Mutational analysis of a minibinder against the APSES domain of StuA

The target was the APSES-type helix-turn-helix domain of StuA, a cell pattern formation-associated protein from Emericella nidulans.

Target sequence: RVTATLWEDEGSLCYQVEAKGVCVARREDNGMINGTKLLNVAGMTRGRRDGILKSEKVRNVVKIGPMHLKGVWIPFDRALEFANKEKITDLLYPLFVQHISNLLYHP

Starting minibinder, 79 residues: SEELEREVEEYSKHFTDENLDKAINEYKEEGYDTDEDDMAAFVAFMVLVYNGKDPDDISDELLEYFKEQTKRYLERRRQ

The site centred on a target helix in which Gly47, Gly51 and Ile52 lay among the charged Arg46, Arg48, Asp50 and Lys54. The binder initially set its third helix against this surface, flanked by contacts from helices 2 and 4 and the connecting loops. All structures and binding changes were computed from predicted interfaces, not measured.

1. In the E68Q variant, the predicted interaction with the target was essentially preserved. Neither residue at this helix 4 position touched the target steadily. Binder Asp38 and Phe42 lost packing against target Arg46 and Lys54, respectively, at no evident cost. The starting design remained the incumbent.

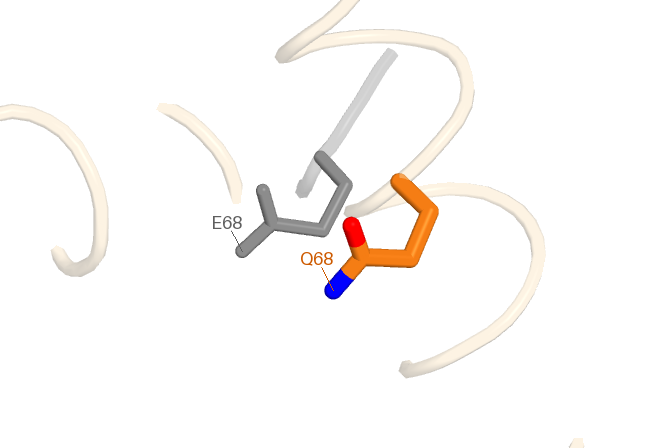
E68Q, with the old side chain gray and the new one orange; target residues, blue in other close-ups, are too distant to appear. Throughout, dashed lines are the polar contacts of just the one model drawn; only those that persist from model to model count as bonds in the text.

2. According to the prediction, the F45W variant bound far worse than the incumbent. Binder Phe45, in helix 3, had rested against target Gly51 and Ile52, whereas this candidate could not be placed reliably. Glycine lets a ring approach the backbone closely, and the larger indole may not have fitted.

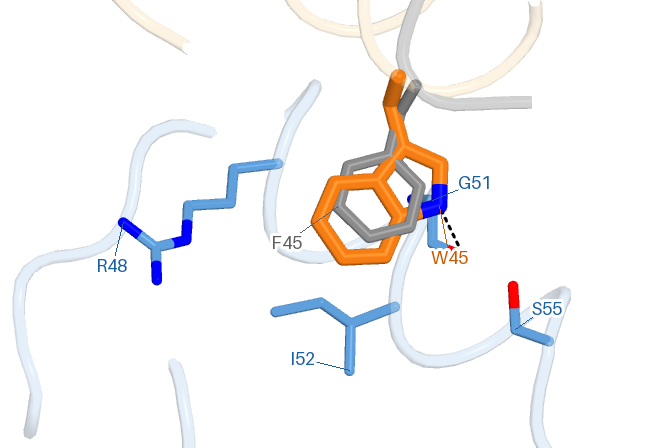
F45W beside target Arg48, Gly51, Ile52 and Ser55.

3. According to the structural model, Y50E decreased binding. Binder Tyr50, in helix 3, had only grazed target Lys54. Although glutamate might have paired with that lysine, the pose became uncertain, and so marginal a contact hardly explained the loss.

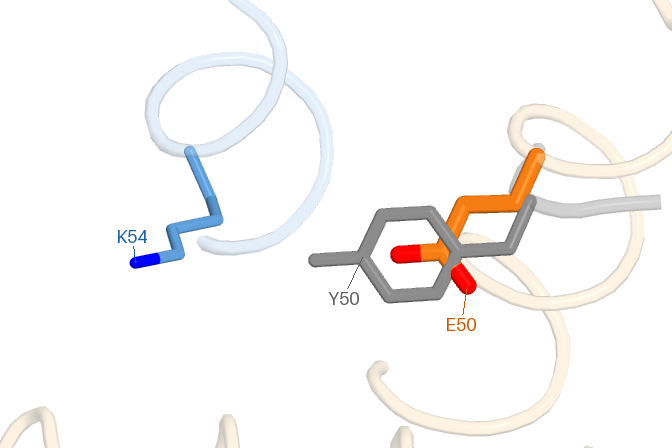
Y50E beside target Lys54.

4. Modeling suggested that, upon F45Q, the binder lost much of its affinity. No dependable pose replaced the ring's packing on target Gly51 and Ile52. Since both polar glutamine and bulky tryptophan fared badly, this patch probably required a nonpolar group of the appropriate size.

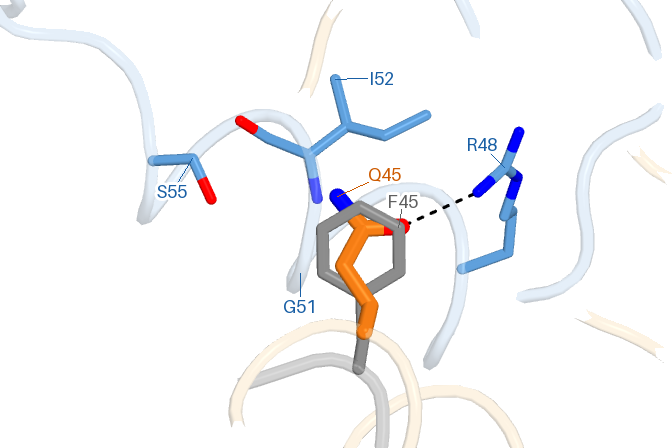
F45Q beside target Arg48, Gly51, Ile52 and Ser55.

5. In the F42W variant, the computed interaction was weakened. Binder Phe42, in helix 3, had covered target Asp50, Gly51 and Lys54; tryptophan kept the charged partners but exchanged Gly51 for Gly47. Binder Ile58 also lost its backbone hydrogen bond to target Arg48, suggesting that the larger ring had shifted the fit.

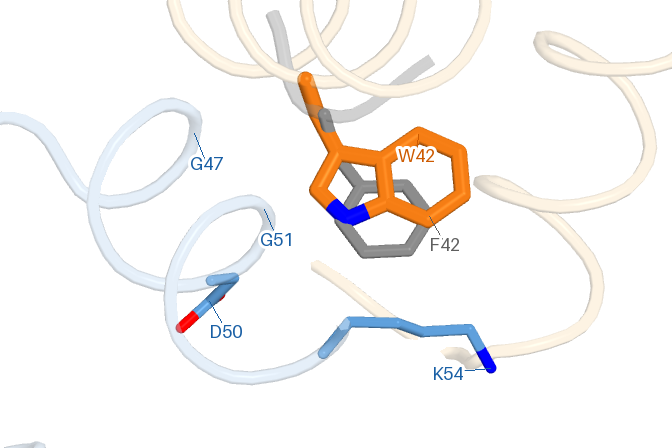
F42W beside target Gly47, Asp50, Gly51 and Lys54.

6. The candidate combining Y32N, D38S, F42D and Y50Q was predicted to bind far worse than the incumbent. The original residues had together touched target Arg46, Asp50, Gly51 and Lys54, and the new arrangement was unresolved. Replacing a ring with a carboxylate near target Asp50 was plausibly unfavorable, but that effect was not isolated.

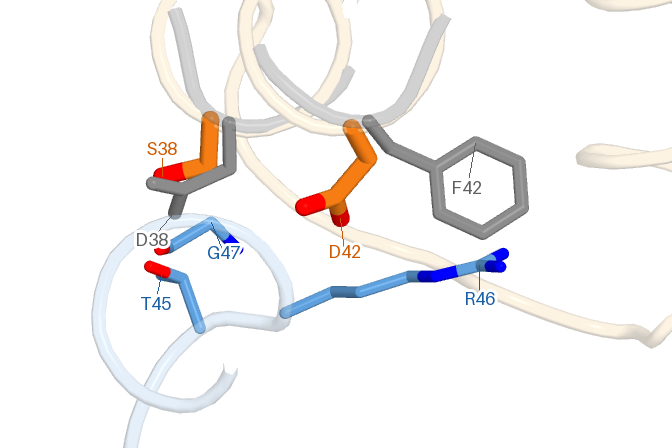
F42D and D38S beside target Thr45, Arg46 and Gly47, with the old binder superposed on the new pose.

7. According to the structural model, T34K greatly decreased binding. Binder Thr34 occupied a loop without lasting target contact, yet lysine left the docking in doubt. The contacts offered no explanation, although added positive charge may have suited this basic site poorly.

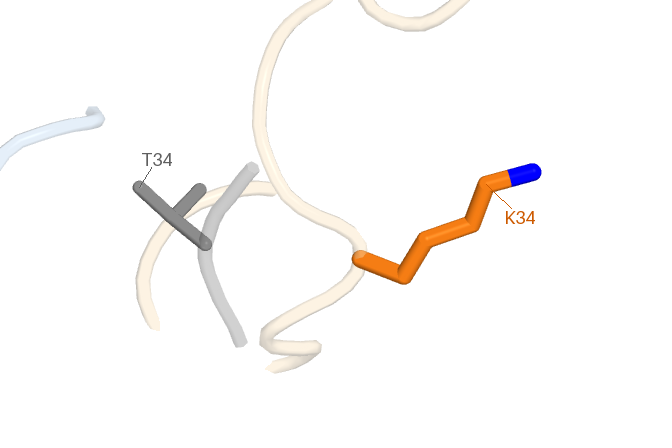
T34K, with the old binder superposed on the new pose.

8. Modeling suggested that, upon E7Q, S12Q, D54N and E68Q, the binder lost affinity. None of these positions engaged the target steadily, before or after. Binder Thr34 gained packing on target Arg46, while binder Pro55 left target Ser55. Removing acidic groups may have reduced long-range attraction, but no single mutation could be blamed.

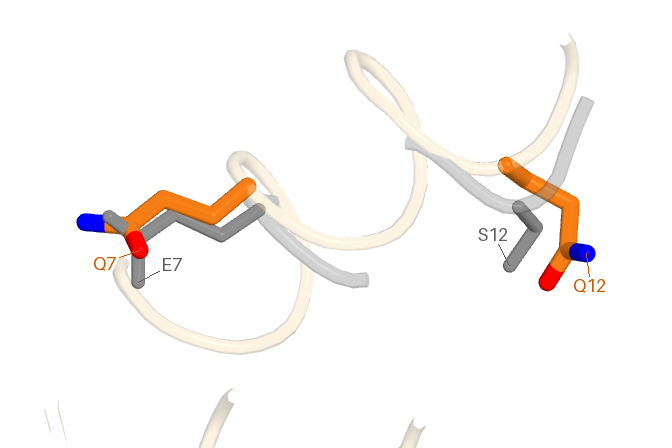
E7Q and S12Q, with no target residue nearby.

9. In the A41E variant, the predicted interaction was greatly strengthened. Binder Ala41, in helix 3, had simply rested on target Gly47. Glutamate kept that packing and added hydrogen bonds to target Thr45 and the Gly47 backbone. Exposed amides at the start of a helix suit a carboxylate, which probably explained the gain. Binder Phe45 also reached target Arg48, while binder Pro55 left target Ser55. This candidate became the incumbent.

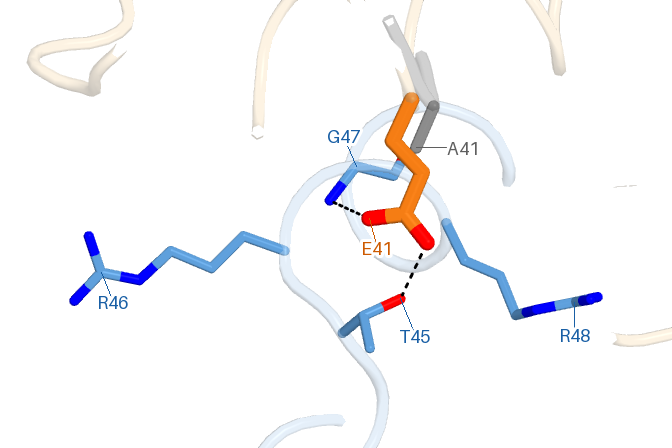
A41E beside target Thr45, Arg46, Gly47 and Arg48.

10. According to the prediction, the Q69I variant bound much like the incumbent, which was retained. Neither residue at this helix 4 position held a target contact. Changes elsewhere may have cancelled: binder Phe42 and Pro55 gained packing, but binder Glu30 lost its links to target Arg59 and Lys63, and binder Asp56 approached the like-charged target Glu56.

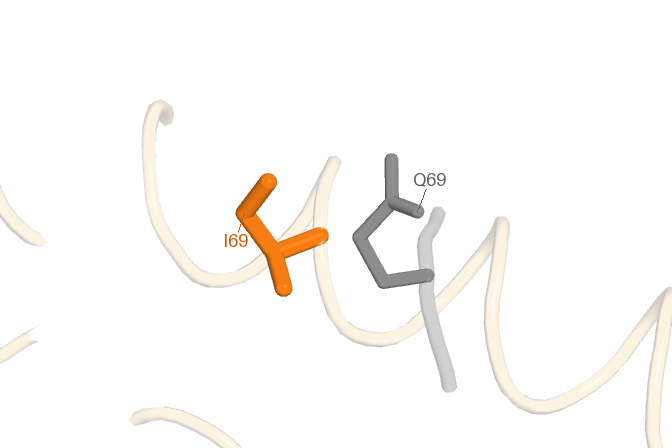
Q69I, with no target residue nearby.

11. According to the structural model, F42Y, F45W, S59Q and L63D together sharply decreased binding. The binder's two phenylalanines had covered the patch around target Gly51, while its Ser59 backbone and Leu63 had held target Arg48. No trustworthy pose remained. F45W had been damaging alone and may have sufficed here.

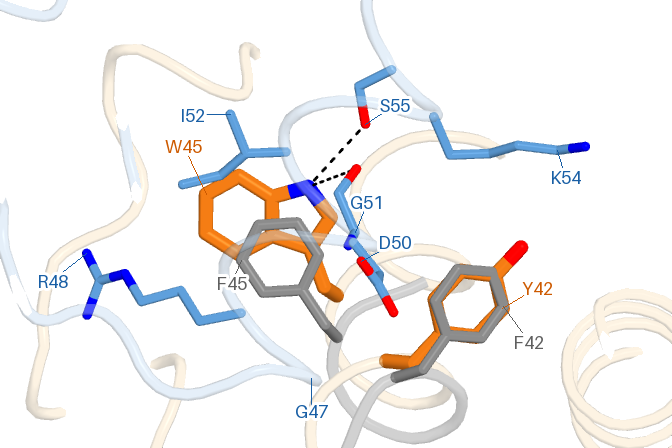
F45W and F42Y beside target Gly47, Arg48, Asp50, Gly51, Ile52 and Lys54.

12. Modeling suggested that, upon Y32N, the binder roughly retained its affinity. This loop position lost its packing on target Asp50, which therefore seemed dispensable. Binder Glu30 and Phe45 also shed contacts, perhaps offset as binder Pro55 met target Ser55 and binder Asp56 engaged target Arg78 and Lys85. The mutation was not kept.

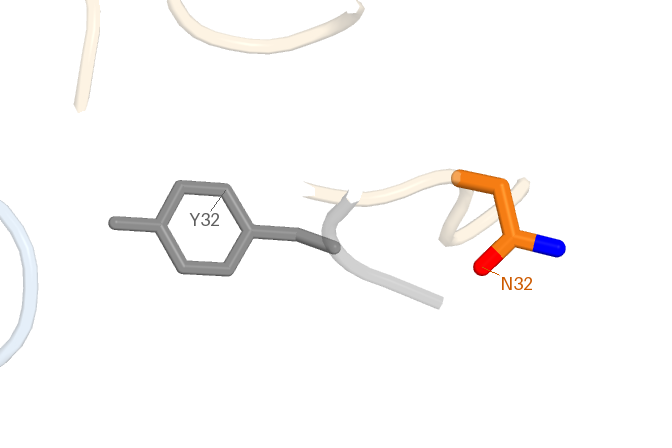
Y32N, with the old binder superposed on the new pose.

13. In the Y11F variant, the computed interaction was slightly strengthened. Neither ring, in helix 1, contacted the target persistently. Binder Pro55 regained target Ser55 and binder Glu30 lost a backbone hydrogen bond to target Lys63, which did not clearly explain the small benefit of removing a hydroxyl. Y11F joined A41E in the incumbent.

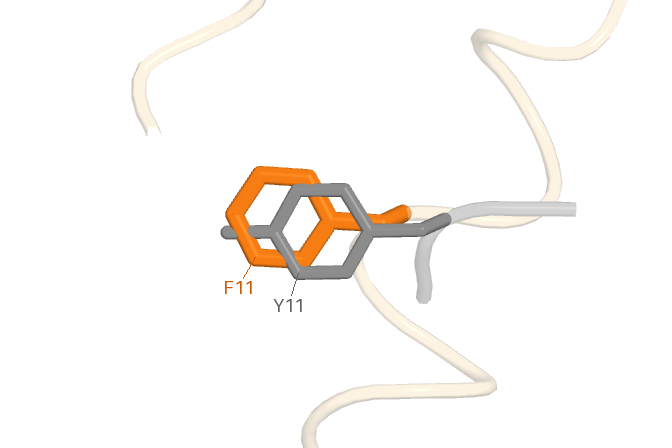
Y11F, with no target residue nearby.

14. The candidate carrying E7L, E30D, E41A and Y50E was predicted to bind far worse than the incumbent. It removed the hydrogen-bonding carboxylate of binder Glu41 and shortened binder Glu30, which had formed salt bridges with target Lys54 and Arg59. Its placement was unreliable. Earlier single mutations implicated both E41A and Y50E, though their shares were unknown.

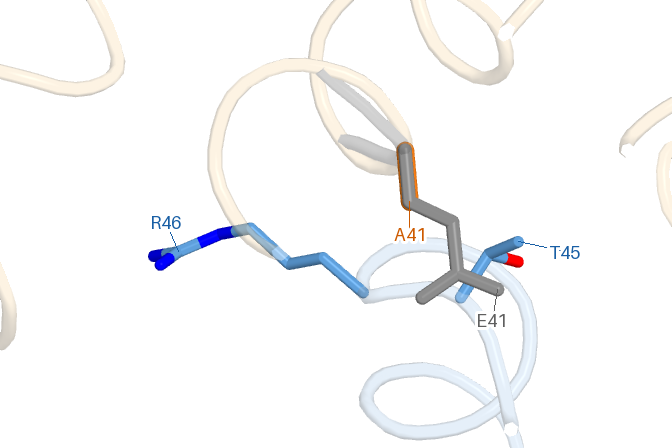
E41A beside target Thr45 and Arg46, with the old binder superposed on the new pose.

15. According to the structural model, S59T left binding essentially unaffected. Both loop residues hydrogen-bonded to target Arg48 through their backbone, presumably making the extra methyl group unimportant. Binder Asp38 gained a salt bridge with target Arg46, and binder Pro55 parted from target Ser55. The incumbent stood.

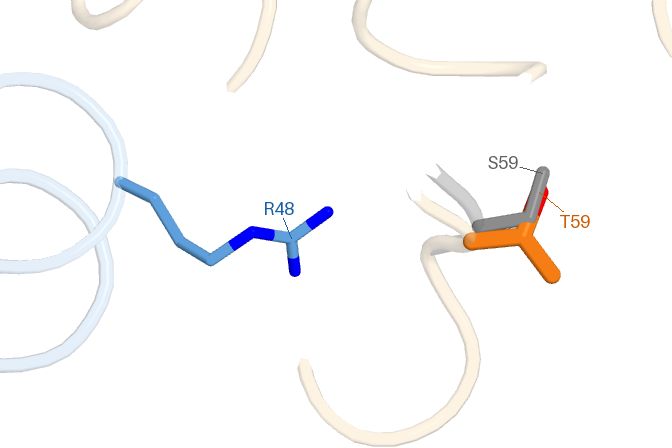
S59T beside target Arg48.

16. Modeling suggested that, upon E41L, the binder suffered a large loss of affinity. Binder Glu41 had hydrogen-bonded to target Thr45 and the backbone of Gly47 and Arg48; with leucine, no pose could be assigned with confidence. Like alanine, leucine lacks a side-chain acceptor, so nonpolar bulk apparently could not replace those bonds.

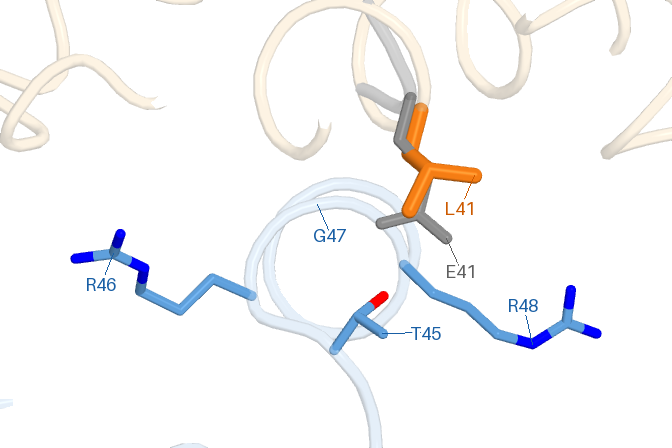
E41L beside target Thr45, Arg46, Gly47 and Arg48.

17. In the variant combining D57N, S59T, K71L and E75R, the predicted interaction was strengthened. Binder position 57, in a loop, and positions 71 and 75, in helix 4, made no stable target contact in either form. Binder Thr59 preserved the backbone bond to target Arg48, while binder Glu30 lost its salt bridge with target Arg59. These contacts did not explain the gain, and S59T alone had been neutral. All four mutations were carried forward.

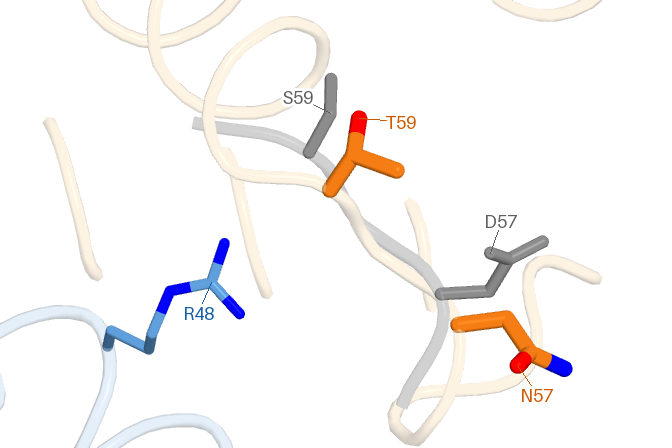
S59T and D57N, with target Arg48.

This last candidate was the best overall. It carried Y11F, A41E, D57N, S59T, K71L and E75R, had a confidently modeled interface, and was predicted to bind far better than the starting design.

Final sequence: SEELEREVEEFSKHFTDENLDKAINEYKEEGYDTDEDDMAEFVAFMVLVYNGKDPDNITDELLEYFKEQTLRYLRRRRQ

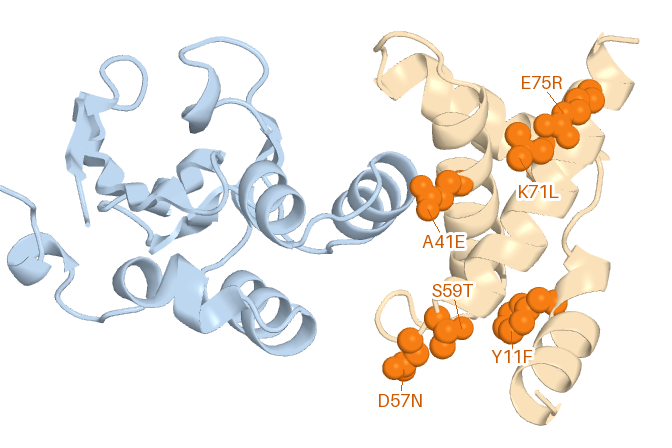
The final complex, with the target pale blue, the binder pale orange and side chains differing from the start as orange spheres.

The predictions favored an interface carried by binder helix 3. Glutamate at position 41 supplied hydrogen-bond acceptors for target Thr45 and the backbone of Gly47 and Arg48. Phenylalanines at binder positions 42 and 45, accompanied by Met46, provided a close nonpolar fit around target Gly51. Beside this core, target Arg48 was held by the binder's Ile58 and Thr59 backbones, acidic Asp60 and nonpolar Leu63, while binder Glu30 and Asp56 paired with target Lys54 and Arg78, respectively. Most of these flanking contacts were not tested individually.

The predictions disfavored nonpolar replacements for binder Glu41, tryptophan in place of either interfacial phenylalanine, and glutamine at position 45. Lysine at binder position 34 and glutamate at position 50 were also unfavorable, despite little direct contact there in the starting design. The preferred binder thus offered a carboxylate to the start of the target helix, phenyl rings to its glycine-bearing face, and acidic partners to the surrounding basic residues.